The target is an RloB domain-containing protein from Bacteroidales, and the sequence here may cover just one domain. The binder, a nanobody, sits on a largely helical surface rich in acidic side chains and reaches the neighbouring strands and loops.

Target sequence: MRKRKISKKKEPRTVFLVICEGETEREYVEILKLWYRLPVVIKTRVSGNKINQRLVDQYIYELGLDKDDDYRVFFVYDADIKDIVHRLKCMQGTLILSNPCIELWFMLHSKKFGKVCDSASIVKELKSSDTVWTNYQKGQFSYDQSKFLMTHTNKASENASKLRWPDNPSTNMSVFIDSLESVKKY

Starting nanobody: EVQLVESGGGLVQPGGSLTLSCAASGFTVGIIAMAWYRQAPGKKRELVAGIRVNGFKTYADSVKGRFTISRDNAKNSVYLQMNSLRAEDTAVYYCAAASPRPRPYNLEYYWGQGTLVTVSS

Computed backbone of the complex, before any changes:
Amino acid sequence: MRKRKISKKKEPRTVFLVICEGETEREYVEILKLWYRLPVVIKTRVSGNKINQRLVDQYIYELGLDKDDDYRVFFVYDADIKDIVHRLKCMQGTLILSNPCIELWFMLHSKKFGKVCDSASIVKELKSSDTVWTNYQKGQFSYDQSKFLMTHTNKASENASKLRWPDNPSTNMSVFIDSLESVKKY
Amino acid sequence: EVQLVESGGGLVQPGGSLTLSCAASGFTVGIIAMAWYRQAPGKKRELVAGIRVNGFKTYADSVKGRFTISRDNAKNSVYLQMNSLRAEDTAVYYCAAASPRPRPYNLEYYWGQGTLVTVSS
Repeated sequence: MRKRKISKKKEPRTVFLVICEGETEREYVEILKLWYRLPVVIKTRVSGNKINQRLVDQYIYELGLDKDDDYRVFFVYDADIKDIVHRLKCMQGTLILSNPCIELWFMLHSKKFGKVCDSASIVKELKSSDTVWTNYQKGQFSYDQSKFLMTHTNKASENASKLRWPDNPSTNMSVFIDSLESVKKY
Repeated sequence: EVQLVESGGGLVQPGGSLTLSCAASGFTVGIIAMAWYRQAPGKKRELVAGIRVNGFKTYADSVKGRFTISRDNAKNSVYLQMNSLRAEDTAVYYCAAASPRPRPYNLEYYWGQGTLVTVSS
């Protein structure tokens, strides 16, 4: 007989299913998970065009979650591909969208930025925004980069609040940060 | 069931002070990012001040040094202290919250009905 989910008899932990566009988003969420010491389950799949509700339901099933469990779904995506953004808006979950890309969010830890810009230009601007970013490479963070992100999150949130989401440039990553803070305190 | 009720608006002379209050029900203010927005006639609604879950406060440049946002978790309320008021501060002021809801999970934005602040001699 399959045990009724043991989580109902133990102190339940909120589960965040964080579906990331790529490795850069996933690695950033891993940094947050380590520093907040929260149970965050991260699933990443091929960038963009394969995400749909059936895949999300499959992830929920693989995690052993059902309708009675306390879990939240987040999509952490770039906004540079409009077809993907449109699909995500029709799905159940919280859309965390960085326009044009997540590197905008990283740069906002260092400085304000408000110019319309493509993804390649944002990566260039990031690398010149602070010496911590000079050797930035997608999908990986040095210890100093991780520490910089975790010690400047309030500055990044303030800089993002001055941008008009979801326009270029903008990001609502602070929504994800606030969600982590809400679980940490409770 | 989420409700945000603003109060404290009114007529005030330039250079005066006013305190706006936002009483929240249906959620705990300490776990939700809260903000004050304002909208003057013929203008876009603009962010005035925000307070993050971790307590970090942000302000529009036009109000820095004059306005202070605060939160009282015991009263489940958020406040905006407005000092050195100017005619350009005349607007309807709105309390706002982003409150995640249970499944299907999505972020919902909630707004109060607004409270009018008029700064005139």

All structures and binding effects described here are computed, and none has been measured. Numbering runs sequentially along each chain rather than following an antibody scheme. Each step is compared with the parent sequence, meaning the best design up to that point.

## Step 1: Ala33Arg and Tyr59Trp

The Ala33Arg/Tyr59Trp variant shows far poorer predicted binding. In the parent, Ala33 in CDR1 just grazes target Asp178, as Tyr59 in CDR2 does target Lys162. An arginine near an aspartate sounds attractive, but the variant has no reliable pose. Both side chains grow, so crowding is plausible, though neither can be singled out.

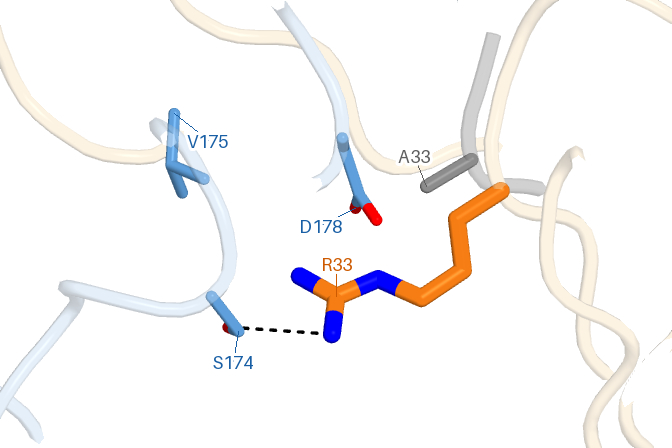
Ala33Arg is shown with the old side chain in gray, the new one in orange, and target Ser174, Val175 and Asp178 in blue. Dashes in these pictures mark polar contacts in a single prediction; the text follows the consensus of the predictions, so the two can differ.

## Step 2: Val53Tyr

The Val53Tyr variant is predicted to lose much of its affinity. Val53 in CDR2 hydrogen-bonds through its backbone to target Asp178 and rests against Asp178, Glu181 and Lys185. With tyrosine, no convincing complex forms, perhaps because a backbone held so close to the helix leaves little room for a ring.

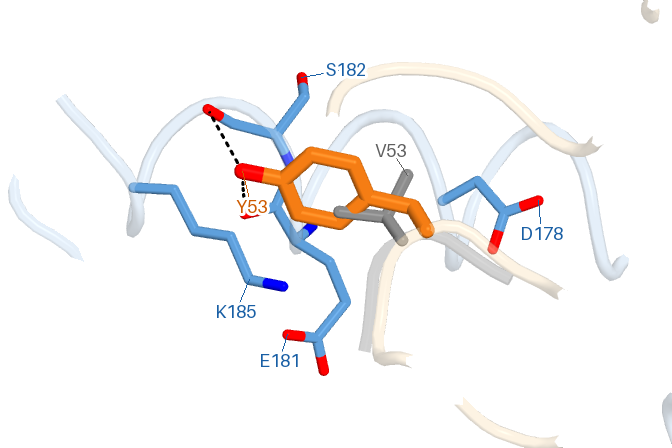
Val53Tyr is shown beside target Asp178, Glu181, Ser182 and Lys185.

## Step 3: Arg52His and Arg103Met

Placed in the parent sequence, Arg52His with Arg103Met seems highly unfavorable to modelled binding. Arg52 in CDR2 forms a salt bridge with target Asp178, while Arg103 in CDR3 has no lasting contact. The variant cannot be placed with confidence. Loss of the salt bridge is the likelier cause, but this pair does not isolate it.

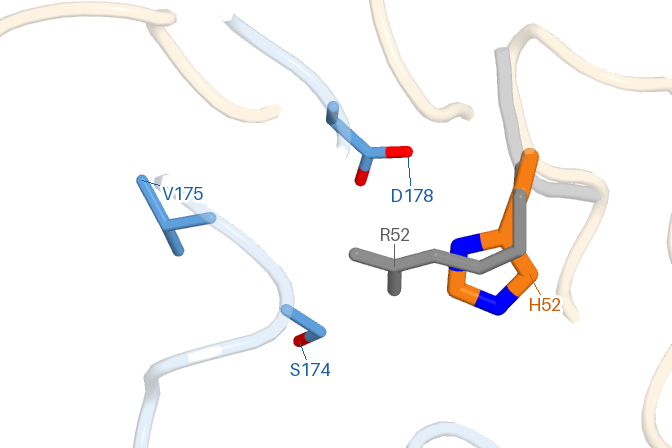
Arg52His is overlaid on the parent's pose, near target Ser174, Val175 and Asp178.

## Step 4: Thr58Tyr

The Thr58Tyr variant shows better predicted binding. Thr58 in CDR2 lies against target Glu158, whereas tyrosine reaches both Glu158 and Ser161, so the benefit probably comes from covering more of the helix. The binder's Arg52 also picks up a salt bridge with target Glu181. Tyr58 is carried forward.

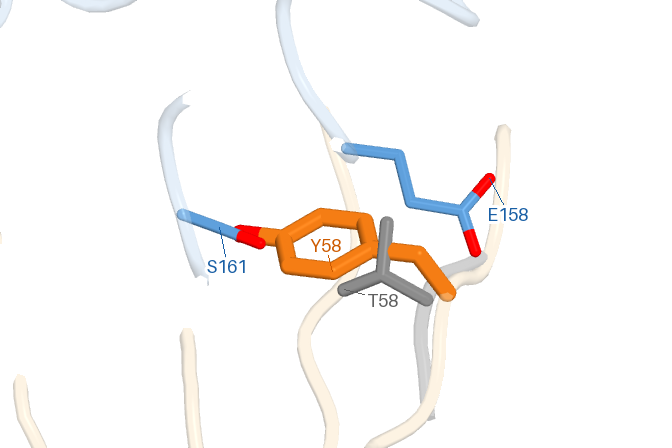
Thr58Tyr is shown with target Glu158 and Ser161.

## Step 5: Val53Asn and Tyr109Lys

The Val53Asn/Tyr109Lys variant loses a great deal of computed affinity. Val53 nestles against target Asp178 and Glu181, while Tyr109 in CDR3 has no consistent partner in this parent. No dependable pose remains. Suspicion falls on the polar replacement for valine, although the lysine may contribute.

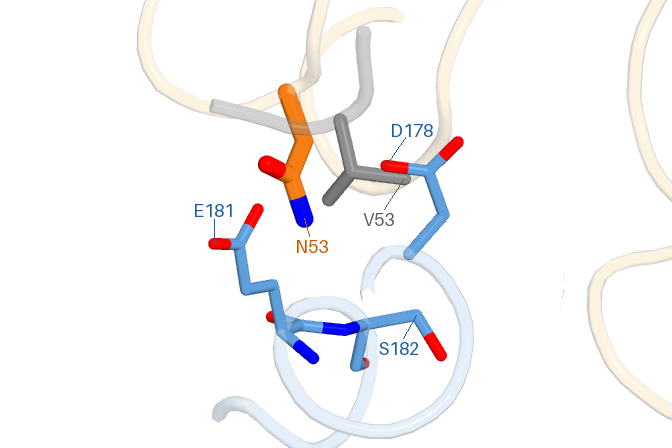
Val53Asn is shown beside target Asp178, Glu181 and Ser182.

## Step 6: Arg52Ser and Asn54Ser

Together, Arg52Ser and Asn54Ser appear very unfavorable to predicted binding. Arg52 now bridges target Asp178 and Glu181 and hydrogen-bonds to target Asn154. Its CDR2 neighbour Asn54 also bonds to Asn154 and touches Glu181. Serines are presumably too short to maintain this network, and the variant finds no clear binding mode.

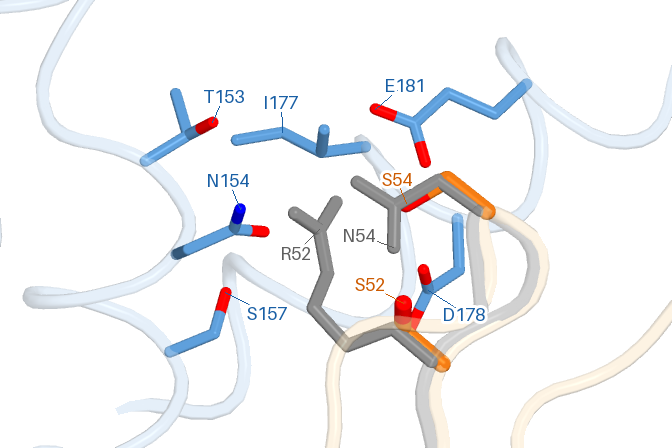
Arg52Ser and Asn54Ser are overlaid on the parent's pose, near target Asn154, Ser157, Asp178 and Glu181.

## Step 7: Ile31Met and Phe56Asn

The Ile31Met/Phe56Asn variant shows much poorer modelled binding. Ile31 in CDR1 contacts target Ser182, and Phe56 in CDR2 lies against target Asn154. The variant has no trustworthy pose, which could reflect the missing ring, the more flexible methionine, or both.

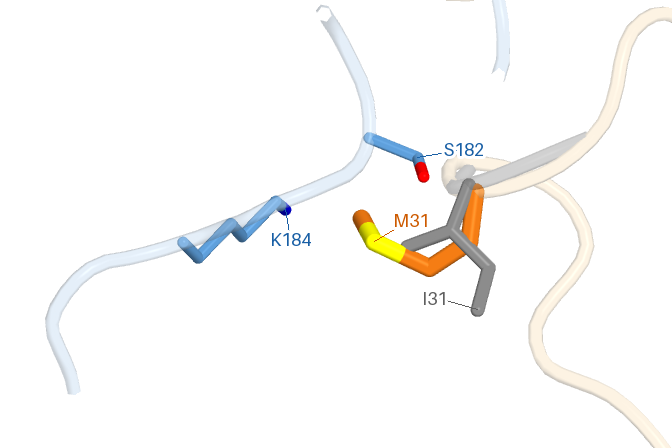
Ile31Met is superimposed on the parent's pose, beside target Ser182 and Lys184.

## Step 8: Phe56Asp

With Phe56Asp, the binder is expected to lose affinity sharply. The ring that covers target Asn154 is gone, and the complex becomes uncertain. Aspartate offers less packing surface and would put a negative charge near target Glu158, and either could explain the drop.

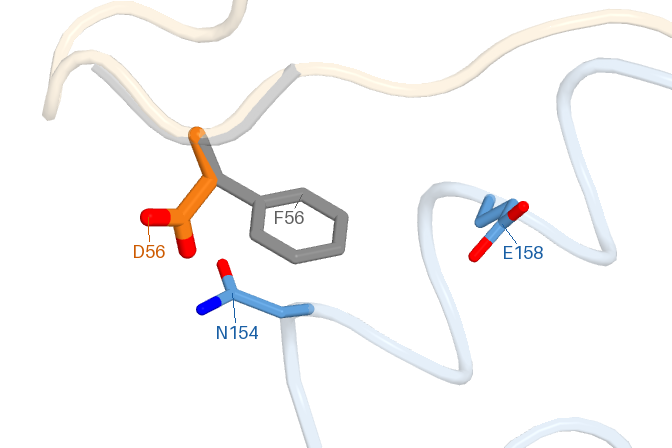
Phe56Asp is overlaid on the parent's pose, with target Asn154 and Glu158.

## Step 9: Phe56Gln and Tyr105His

Phe56Gln with Tyr105His looks strongly unfavorable to computed binding. Again the ring against target Asn154 is removed, while Tyr105 in CDR3 only brushes the target from Met91 to Thr94. No reliable pose emerges. This fits a need for an aromatic residue at position 56, though the histidine may share the blame.

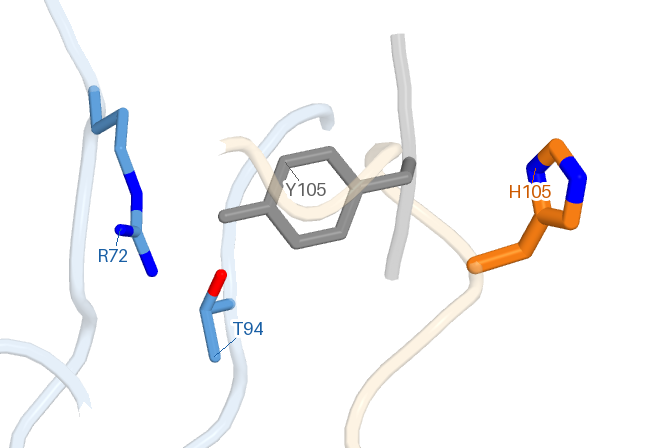
Tyr105His is shown with target Arg72 and Thr94.

## Step 10: Asn106Phe

The Asn106Phe variant shows improved binding in the prediction. Asn106 in CDR3 hydrogen-bonds to the backbone of target Lys89. Phenylalanine gives that up to lie across target Gly93 and Thr94, where glycine's lack of a side chain may let a flat ring come close. The binder's Arg103 also gains hydrogen bonds to the backbone of target Asp68 and Asp69. Phe106 joins the parent sequence.

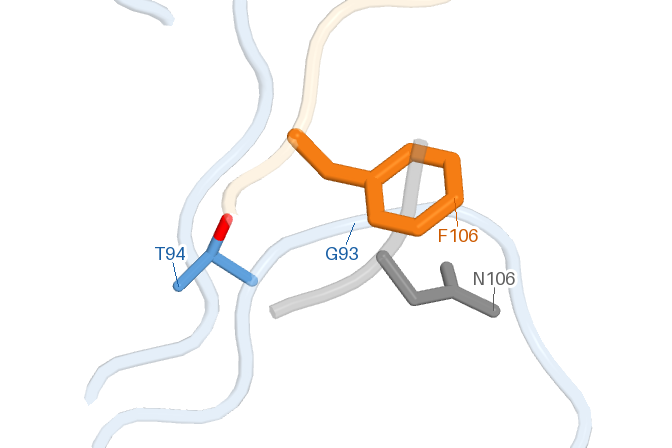
Asn106Phe is shown at target Gly93 and Thr94, with the old binder laid onto the new pose.

## Step 11: Arg52His

The Arg52His variant loses much of its predicted affinity. Arginine links target Asn154, Asp178 and Glu181, and histidine alone is enough to leave the binder without a credible pose. Being shorter and mostly neutral, it probably cannot engage both carboxylates.

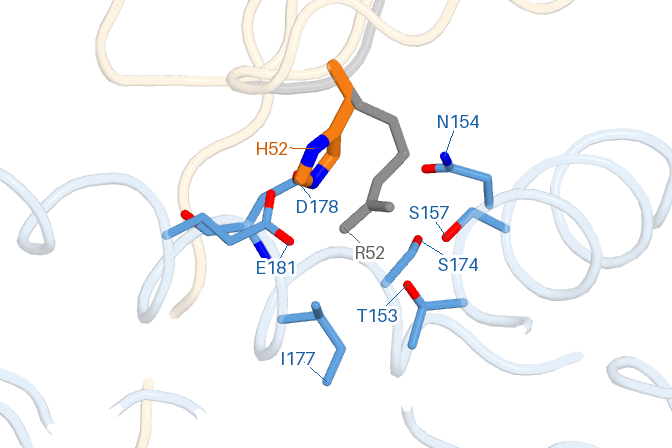
Arg52His is superimposed on the parent's pose, among target residues including Asn154, Asp178 and Glu181.

## Step 12: Arg52Leu

In the parent sequence, Arg52Leu seems severely unfavorable to modelled binding. Leucine can supply neither the salt bridges nor the hydrogen bond of arginine, and no convincing complex results. Hydrophobic bulk is apparently no substitute for charge and reach here.

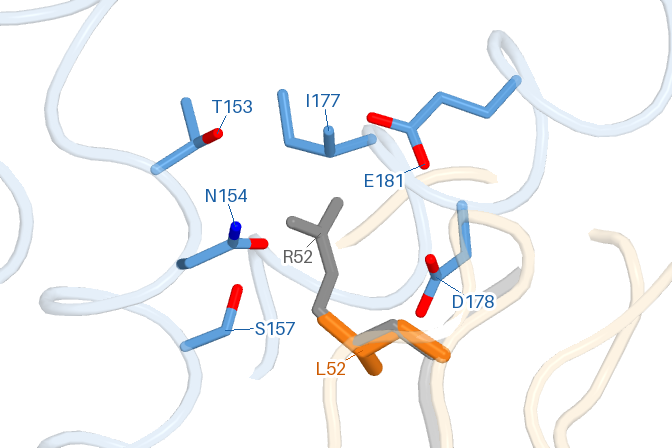
Arg52Leu is overlaid on the parent's pose, near target Asn154, Ile177, Asp178 and Glu181.

## Step 13: Val53Asn

The Val53Asn variant shows far poorer computed binding. Valine's close fit against target Asp178 and Glu181 gives way to an uncertain pose, this time with no second substitution involved. Since both bulky tyrosine and the smaller, polar asparagine fare badly, the position seems to need a compact, nonpolar side chain.

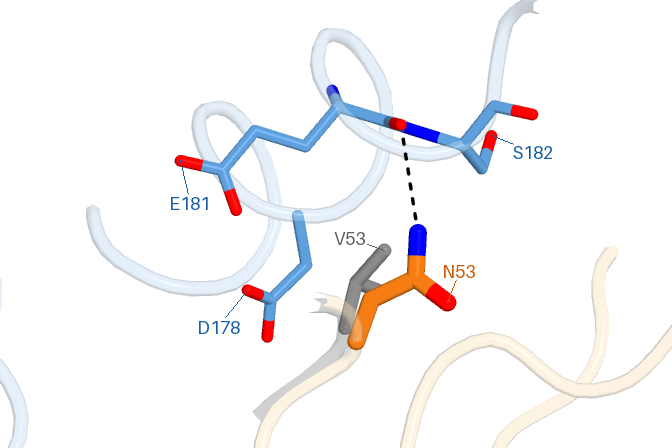
Val53Asn is shown with target Asp178, Glu181 and Ser182.

## Step 14: Tyr58Asn and Leu107Val

The Tyr58Asn/Leu107Val variant is predicted to lose affinity. Asn58 still touches target Glu158 and hydrogen-bonds to Ser161. In CDR3, however, Leu107 has a backbone hydrogen bond to target Thr94 and leans on Thr94 and Val175, whereas valine holds no steady contact. The pose shifts, with CDR2 gaining contacts while Ala33, Arg103 and Tyr105 lose some. Valine may be too short, but its effect cannot be separated from losing the Tyr58 ring.

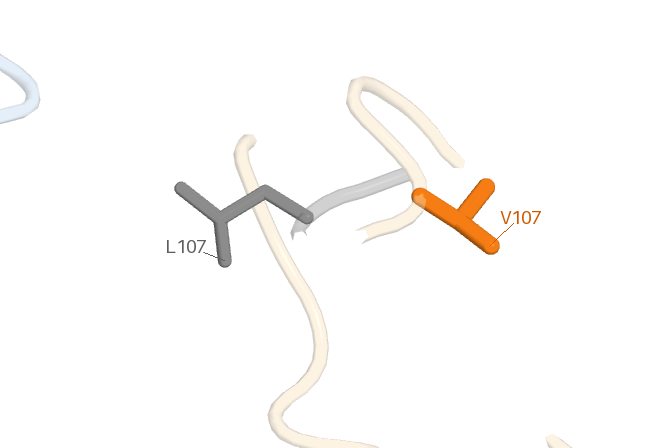
Leu107Val is shown with the old binder laid onto the new pose and no target residue near enough to draw.

## Step 15: Tyr109Trp

Tyr109Trp appears unfavorable to predicted binding. In the current parent, Tyr109 hydrogen-bonds to target Asn172 and rests on Val175. Tryptophan keeps neither contact, and the binder's Phe106 loses touch with target Thr94. The larger ring, which lacks the hydroxyl, probably fits this spot less well.

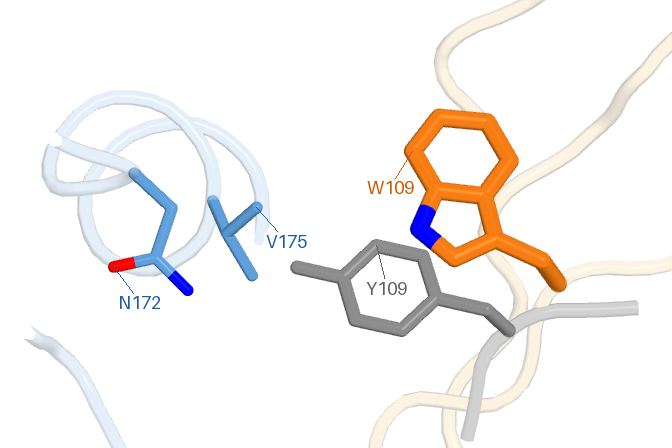
Tyr109Trp is shown beside target Asn172 and Val175.

## Step 16: Phe56Tyr and Leu107Ile

The Phe56Tyr/Leu107Ile variant shows better modelled binding. Tyr56 keeps a ring on target Asn154 and adds a hydrogen bond to Glu158, while Ile107 retains leucine's contacts with target Thr94 and Val175. Elsewhere, Arg52 gains contact with target Ser157, while Ala33 parts from target Asp178 and Arg103 from target Asp69. The new hydroxyl is a tempting explanation, but neither substitution is tested alone. Both are kept.

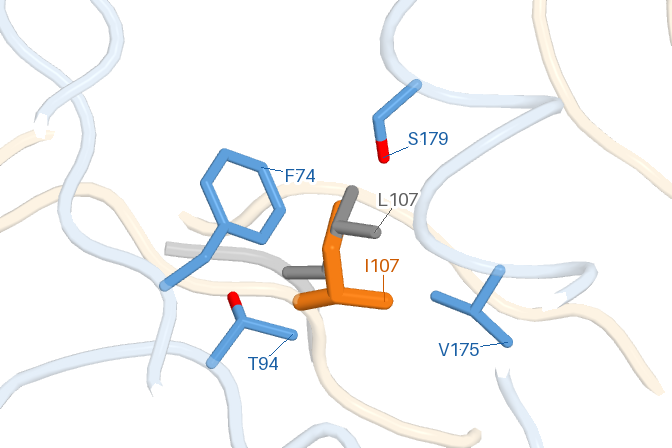
Leu107Ile is shown with target Phe74, Thr94, Val175 and Ser179.

## The resulting design

The best design carries Phe56Tyr, Thr58Tyr, Asn106Phe and Leu107Ile. It has a confidently modelled interface and is predicted to bind far better than the start.

Its sequence is: EVQLVESGGGLVQPGGSLTLSCAASGFTVGIIAMAWYRQAPGKKRELVAGIRVNGYKYYADSVKGRFTISRDNAKNSVYLQMNSLRAEDTAVYYCAAASPRPRPYFIEYYWGQGTLVTVSS

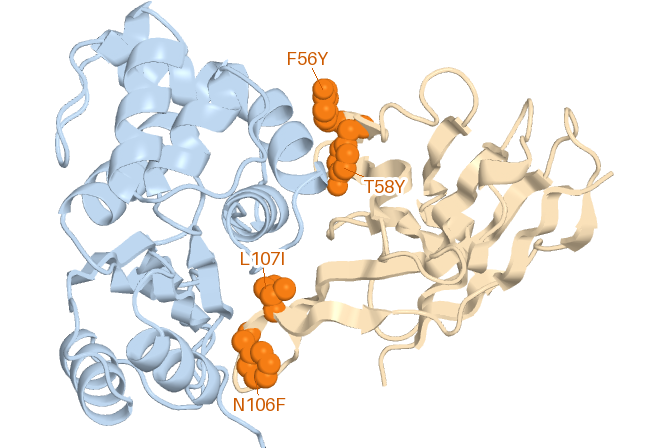
The whole complex is shown with the target in pale blue, the binder in pale orange, and side chains that differ from the start as orange spheres.

The predictions favor a binder whose CDR2 holds the acidic helices. That means arginine at 52 for target Asp178 and Glu181, a compact valine at 53, and aromatic rings at 56 and 58, both tyrosine in the best design, along target Asn154, Glu158 and Ser161. Asn54 adds a hydrogen bond, and framework Asp61 and Lys64 supply salt bridges, though none of these is tested on its own.

In CDR3, the predictions favor phenylalanine at 106 over target Gly93 and Thr94, isoleucine or leucine at 107 against target Thr94 and Val175, and tyrosine at 109 to reach target Asn172. They argue against shorter, uncharged residues at 52, bulky or polar ones at 53, a nonaromatic polar or acidic residue at 56, and tryptophan at 109.